# A nanobody interface with a DUF2158 domain-containing protein

The starting design was a 118-residue nanobody (VHH) lying against the β-strands of a DUF2158 domain-containing protein. The target sequence may represent just one domain of that protein.

Target: MTDTTTDTIPATTFSPGDVVMVKSGGPAMTVTAIIADLATLVWFAEEEEVFRIEELPSVALIAVDFDEDDDDAEEPEAEEPEDD

Starting nanobody: QVKLEESGGGLVQAGGSLRLSCAASGSISGIRFMGWFRQAPGKEREFVADIDVYTDEPYYADSVKGRFTIYRDNYKNTVYLQMNSLKPEDTAVYYCNAFDLPEKIIYWGQGTQVTVSS

Computed backbone of the complex, before any changes:
């Protein structure tokens, strides 16, 4: 019986500075500390223009995709009006 | 109510060092972590380092591990960030912060500019 199968879930171990989100969805958040499997998380709530803090178990989190190229230089479709 | 006073920023050549300090005053009994985020032009504010003021456990972003050291003075209400082996990509405004976890409040300093020239 190999007990390594249970221990090989690698995404539940995060480092400070990592960007994560809740597995069920929600905003991207930055890990600032991890104490006893409880992560301290900070994110900017854009609609409210404030930073928020949360504490969540690391097992509820997943790394944000690497594809975070958020340059608004993608072709804006605002010049060609979409028919509403 | 917490006030944060930052100092120590400035201009330094690549490979050089700077030490930032941040002094907290006011109602600081609820503060659990003190540390820094930084923001470079055109980028989002990112975590740099913080320290648990109860245990002195430091936490670092991977990009600064081995180069930056965060520590507290014996007076307990001042935190220092020793930044060694500075690179141009460390150029940013560094914002001191303090987290009051029971109240879920973040206090921010006004920021200090660090500029690393090549």
């Amino acid at each position: 019986m190999t007990d390594t199968t249970t221990d090989t879930i690698p995404a539940t171990t995060f480092s400070p500075g990592d960007v994560v989100m809740v597995k069920s969805g929600g905003p991207a958040m930055t890990v600032t500390a991890i104490i006893a499997d409880l992560a301290t998380l900070v994110w900017f709530a854009e609609e409210e223009e404030v930073f928020r803090i949360e504490e969540l178990p690391s097992v509820a989190l997943i790394a944000v995709d690497f594809d975070e190229d958020d340059d608004d230089a993608e072709e804006p479709e605002a010049e060609e009006p979409e028919d509403d | 109510q917490v006030k944060l006073e930052e100092s120590g920023g400035g201009l330094v050549q690549a490979g050089g060092s700077l030490r930032l300090s941040c002094a907290a005053s006011g109602s600081i009994s609820g503060i659990r972590f003190m540390g820094w985020f930084r923001q470079a032009p055109g980028k989002e504010r990112e975590f740099v380092a913080d320290i648990d003021v109860y245990t002195d456990e430091p936490y670092y972003a991977d990009s600064v591990k081995g180069r930056f050291t965060i520590y507290r003075d014996n007076y307990k209400n001042t935190v220092y960030l020793q930044m060694n082996s500075l690179k141009p990509e460390d150029t940013a405004v560094y914002y001191c912060n303090a987290f009051d976890l029971p109240e879920k409040i973040i206090y921010w300093g006004q920021g200090t500019q660090v500029t690393v020239s090549s």

All structures and changes in binding described here came from computation, with no laboratory measurement. Residues are numbered sequentially along each chain, without an antibody numbering scheme.

The nanobody used both its framework and its loops. Framework residues Phe37 and Phe47 covered the target's Thr32, with Phe37 also reaching Val42 and Phe47 reaching Pro16 and Gly17. Framework Arg45 and Trp108 lay against target Phe51. CDR1 and CDR2 sat near target Ala33, while CDR3 ran over target Val42 and Ile53 toward Glu54 and Glu55.

Each variant was built on the running best, initially the starting design, and compared with it.

## The surface around target Pro16 and Ala33

The first variant changed phenylalanine 33 to glycine in CDR1, where the ring had rested on target Ala33. The calculation disfavored it. No reliable binding pose emerged, perhaps because glycine both removed a nonpolar contact and made the loop more flexible.

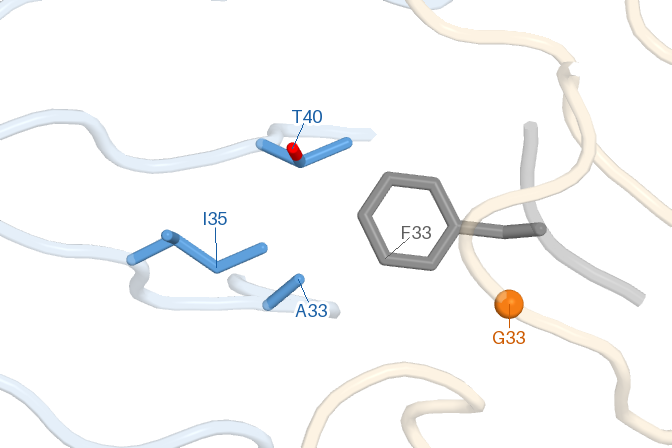
Phenylalanine 33 to glycine near target Ala33, Ile35 and Thr40, with the old side chain gray, the new residue orange and the target's residues blue. Each close-up shows one of several predicted models, with close polar atoms joined by dashes; a bond that most other predictions lack is treated as absent in the text.

In CDR2, Tyr59 lay across the target's Pro16 and Ala33. Changing tyrosine 59 to arginine was predicted to diminish binding. The nanobody could not be placed with confidence, and a charged, flexible side chain was probably a poor cover for these nonpolar residues.

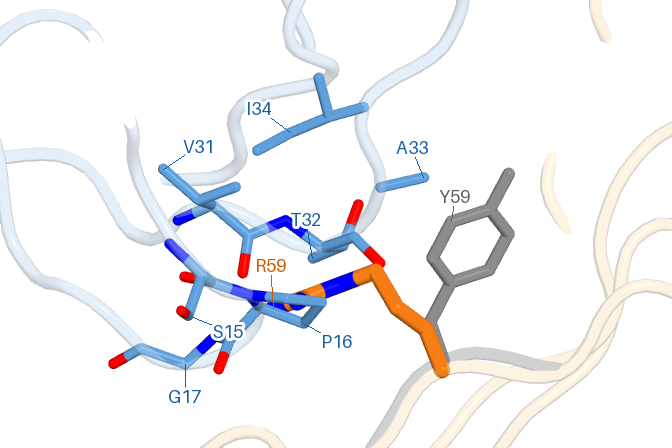
Tyrosine 59 to arginine, with target Pro16, Ala33 and their neighbors.

One variant combined phenylalanine 33 to lysine, tyrosine 59 to phenylalanine and isoleucine 106 to lysine. The two original rings shared target Ala33, Tyr59 also met target Pro16, and Ile106 in CDR3 contacted target Val42, Phe51 and Ile53. The modelled interface deteriorated, leaving the pose uncertain. Two new charges on nonpolar surfaces were a plausible cause, although no single mutation could be blamed.

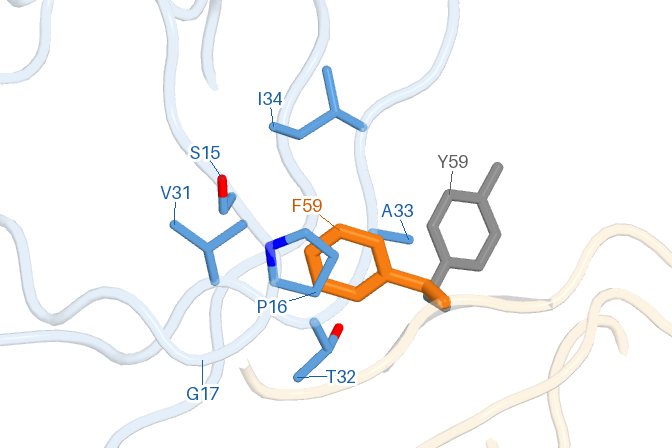
Tyrosine 59 to phenylalanine beside target Pro16, Thr32 and Ala33.

Tyrosine 59 to lysine again replaced the ring over target Pro16 and Ala33, and was disfavored by the calculation. With no dependable pose there were no new contacts to inspect. Like arginine, lysine probably put charge where a flat, nonpolar face fitted better.

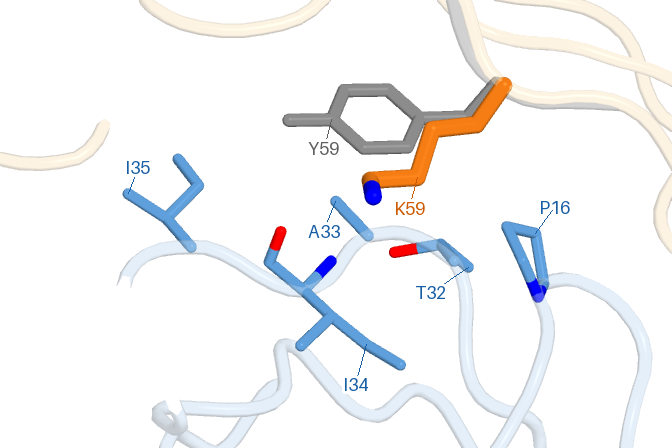
Tyrosine 59 to lysine near target Pro16, Ala33 and Ile35.

Tyrosine 59 to threonine put a small, uncharged residue at the same contact with target Pro16 and Ala33. Predicted binding diminished, and the placement was again uncertain. Charge was therefore unlikely to be the only concern here, since threonine may simply have been too short to span the patch.

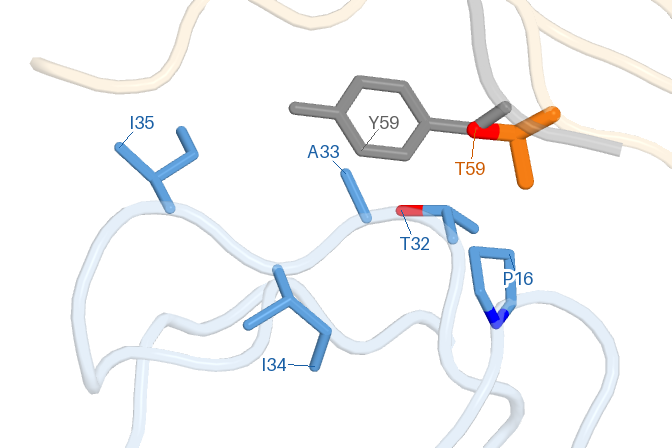
Tyrosine 59 to threonine, with target Pro16, Ala33 and Ile35.

Mutations in all three loops came together in phenylalanine 33 to tyrosine, aspartate 50 to phenylalanine and leucine 101 to threonine. Phe33 had contacted target Ala33, Asp50 had grazed target Thr32, and Leu101 had lain against target Ile53 and Glu55. The calculation disfavored the combination and gave no convincing pose. The added bulk at binder position 50 might have crowded the interface, but its effect could not be separated from the others.

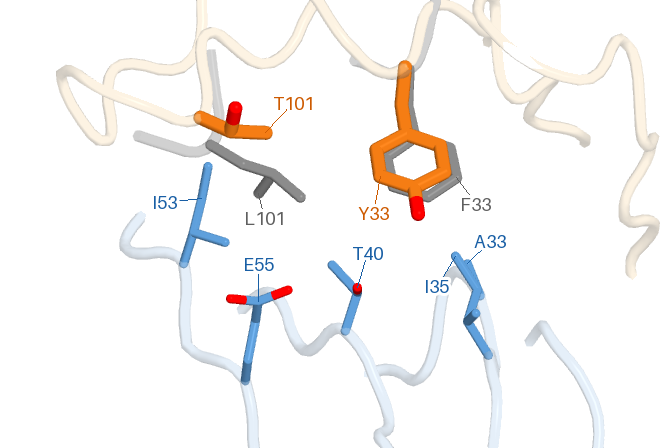
Phenylalanine 33 to tyrosine and leucine 101 to threonine, with target Ala33, Ile35, Thr40, Ile53 and Glu55.

## The flanks at target Glu54 and Ile35

Lys104 in CDR3 formed a salt bridge with target Glu54. With the mutation of lysine 104 to proline, the modelled interface deteriorated and no pose could be trusted. Proline cannot pair with a carboxylate and also restricts the backbone, and either effect could have mattered.

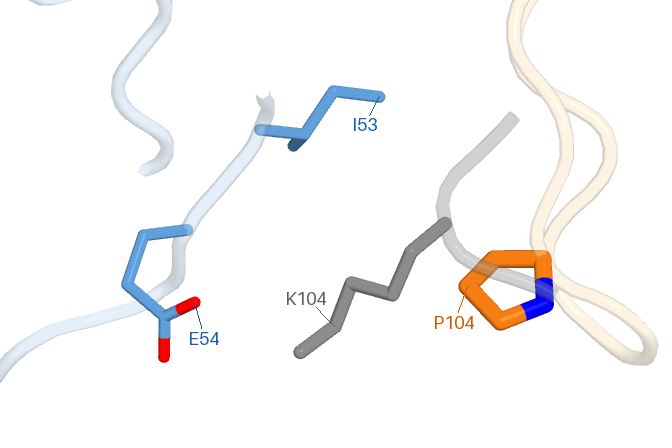
Lysine 104 to proline beside target Ile53 and Glu54.

Aspartate 52 to tryptophan altered a CDR2 residue that had only brushed target Ile35. This variant was predicted to diminish binding, and its docking was unresolved. Although isoleucine invites a nonpolar partner, the double ring may have been too large for the space.

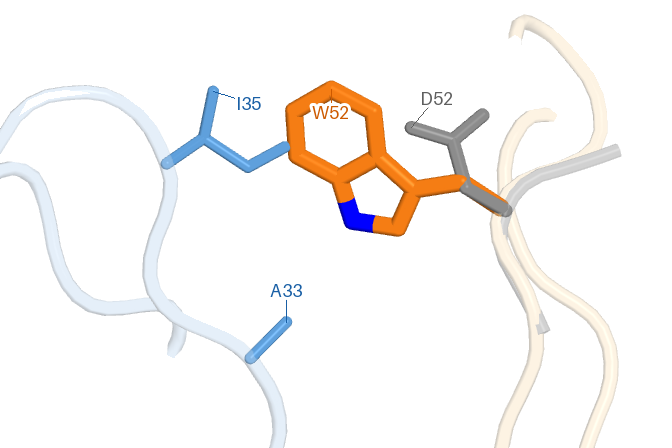
Aspartate 52 to tryptophan near target Ala33 and Ile35.

Leucine 101 to threonine was then tested alone, at the CDR3 contact with target Ile53 and Glu55. The calculation showed essentially no change, so the mutation was not kept. Thr101 held on to Glu55 but lost Ile53, and a close approach between two negative charges, binder Asp62 and target Asp18, disappeared. Leucine seemed dispensable, possibly because binder Phe99 and Ile106 also covered target Ile53.

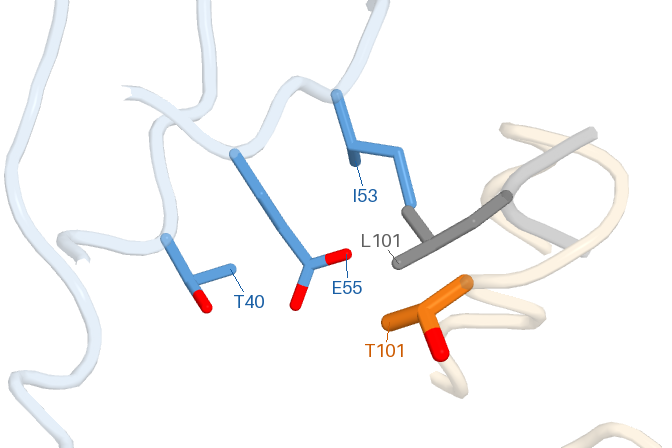
Leucine 101 to threonine, with target Thr40, Ile53 and Glu55.

In CDR1, arginine 32 to methionine removed the charge from a residue in marginal contact with target Ile35. The variant was disfavored by the calculation and lacked a reliable pose. So faint an original contact did not explain the result, though losing a positive charge near this acidic target may have contributed.

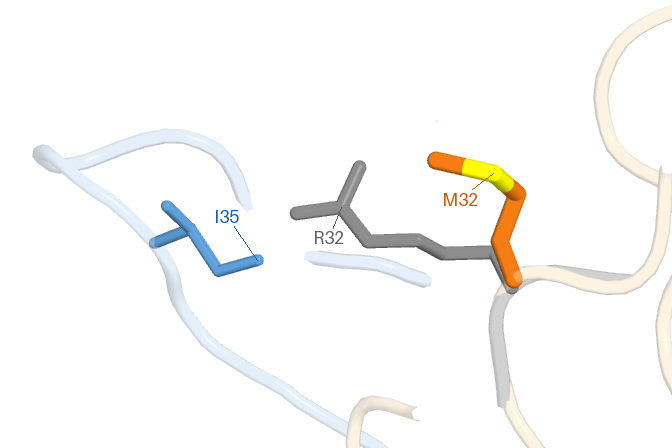
Arginine 32 to methionine next to target Ile35.

## CDR2 packing and the CDR3 charge

Tyrosine 59 to phenylalanine, now on its own, removed only the hydroxyl from the ring over target Pro16 and Ala33. It was predicted to boost binding and became the running best. Phe59 kept both contacts and added target Ile35, while binder Asp62 no longer sat close to target Asp18. A fully nonpolar ring probably settled more easily onto this patch. The result also pointed to one or both lysines as the trouble in the earlier combination that had included this mutation.

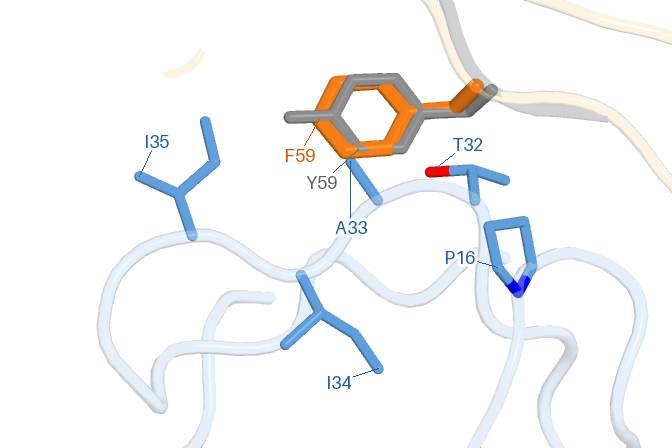
Tyrosine 59 to phenylalanine, with target Pro16, Ala33, Ile34 and Ile35.

In the new running best, binder Lys104 touched target Glu54 without forming a salt bridge. Lysine 104 to arginine left predicted binding about level and was not adopted. Arg104 did form the salt bridge and also lay against target Ile53. The extra contacts brought no clear benefit, perhaps because ion pairs at an interface's edge compete with water.

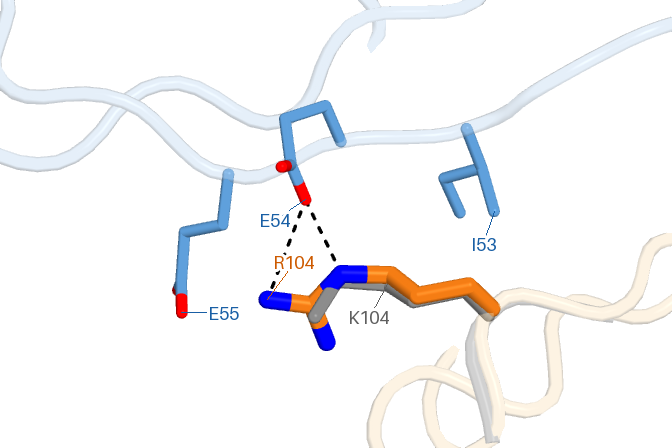
Lysine 104 to arginine near target Ile53, Glu54 and Glu55.

Another variant joined aspartate 50 to serine and aspartate 52 to tyrosine with lysine 104 to arginine. Asp50 had been in loose contact with target Thr32 and Ala33, Asp52 had skimmed target Ile35, and Lys104 had touched target Glu54. The modelled interface improved, and all three mutations entered the running best.

Ser50 made a hydrogen bond to the backbone of target Thr32, and Tyr52 settled against target Ile35. Arg104 again contacted target Ile53 and paired with Glu54, while binder Phe59 gained target Ile34. Because arginine alone had been neutral, the gain probably involved the CDR2 mutations, which replaced two carboxylates near a largely nonpolar strand. Their separate shares remained unknown.

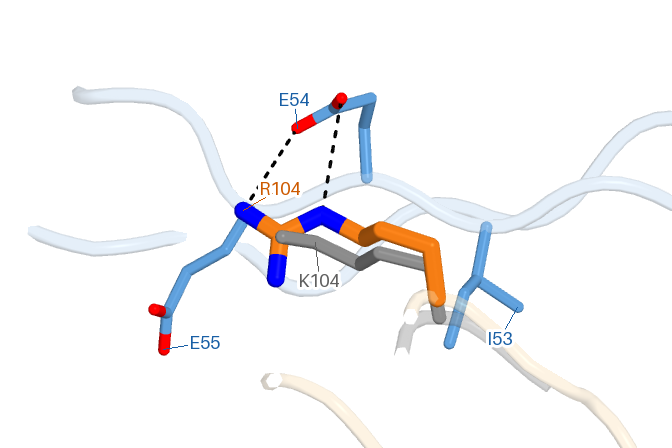
Lysine 104 to arginine in the combined variant, with target Ile53, Glu54 and Glu55.

Phenylalanine 59 to tryptophan enlarged the ring that now covered target Pro16, Ala33, Ile34 and Ile35. The calculation strongly disfavored it. Trp59 nevertheless kept all of those contacts and added a hydrogen bond to the backbone of target Ile34, while binder Ile106 lost a contact with target Arg52. These changes did not account for so large a drop, although the bigger ring may have strained the fit.

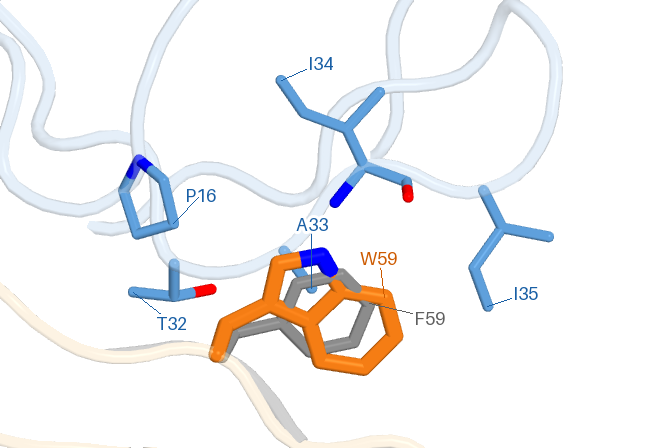
Phenylalanine 59 to tryptophan over target Pro16, Ala33, Ile34 and Ile35.

## The center, around target Thr32 and Val42

Asp100 in CDR3 made only glancing contact with target Ile53. Changing aspartate 100 to glycine was predicted to diminish binding sharply. Gly100 had no stable partner on the target, and neighboring Phe99 lost its contacts with target Thr32 and Val42. A new salt bridge between binder Arg32 and target Glu55 did not compensate. The aspartate had probably helped hold CDR3 in shape, a role that flexible glycine could not fill.

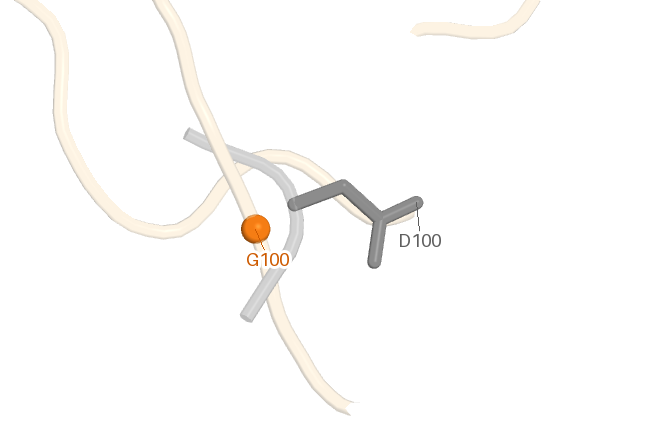
Aspartate 100 to glycine in the nanobody's CDR3.

Serine 50 to valine replaced the residue hydrogen-bonded to the backbone of target Thr32. The calculation had no clear preference, and serine stayed. Val50 made a nonpolar contact with Thr32 instead, which suggested that the hydrogen bond was not essential and that a compact, uncharged residue was enough.

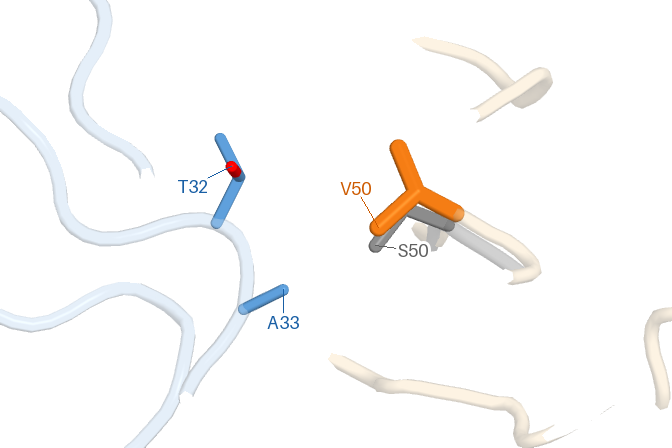
Serine 50 to valine beside target Thr32 and Ala33.

Phenylalanine 99 to methionine changed the CDR3 residue that lay on target Thr32, Thr40, Val42 and Ile53. This variant was favored by the calculation and became the running best. Met99 gave up Thr40 but kept the other three. Elsewhere, binder Phe47 regained target Gly17, and binder Ile106 lost target Arg52. A flexible hydrophobic chain may have fitted among these β-branched residues better than a rigid ring, even with fewer partners.

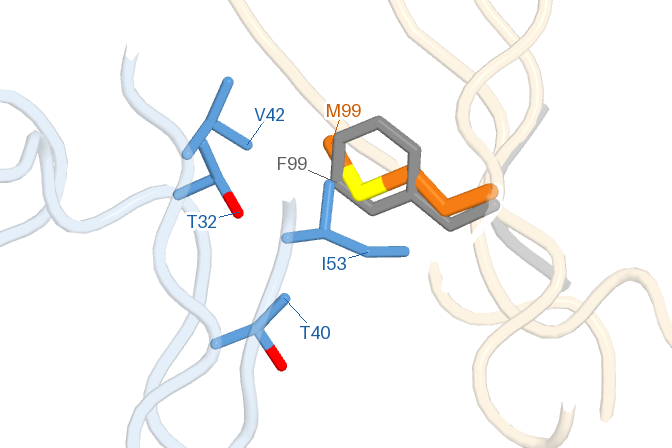
Phenylalanine 99 to methionine among target Thr32, Thr40, Val42 and Ile53.

## The resulting complex

The best design overall carried aspartate 50 to serine, aspartate 52 to tyrosine, tyrosine 59 to phenylalanine, phenylalanine 99 to methionine and lysine 104 to arginine. The calculation favored it by a wide margin over the starting design, and its interface was modelled with confidence.

Final nanobody: QVKLEESGGGLVQAGGSLRLSCAASGSISGIRFMGWFRQAPGKEREFVASIYVYTDEPFYADSVKGRFTIYRDNYKNTVYLQMNSLKPEDTAVYYCNAMDLPERIIYWGQGTQVTVSS

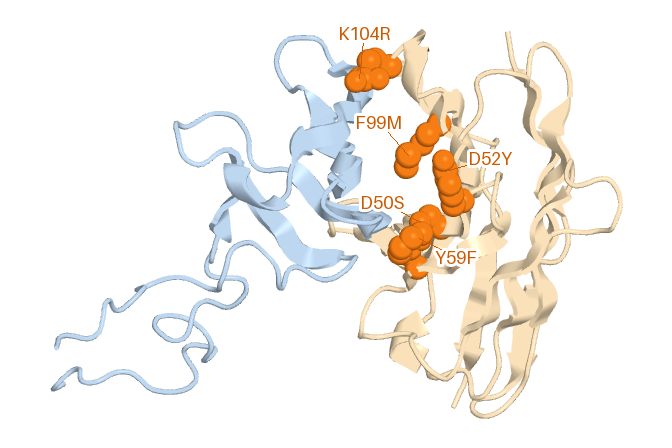
The whole final complex, with the target pale blue, the nanobody pale orange and the side chains that differ from the start as orange spheres.

## What the target wants from a binder

The predictions favored closely fitted, nonpolar cover for the target's strands. Over target Pro16 and Ala33 to Ile35, binder position 59 did best with phenylalanine, and charged, shorter or bulkier residues were disfavored. Binder Phe33 covered target Ala33, Ile35 and Thr40. Serine or valine suited binder position 50, and tyrosine at 52 was favored as part of a combination.

Over target Thr32, Val42 and Ile53, the predictions preferred methionine to phenylalanine at binder position 99. Binder Ile106 and framework Phe37, Arg45, Phe47 and Trp108 completed the interface, although none was tested individually. At the edge, binder position 104 accepted lysine or arginine opposite target Glu54, and position 101 tolerated threonine.

The predictions argued against tryptophan at binder positions 52 and 59, glycine at 33 and 100, and proline at 104. They also favored keeping binder Arg32 and Asp100, even though both had made little direct contact with the target.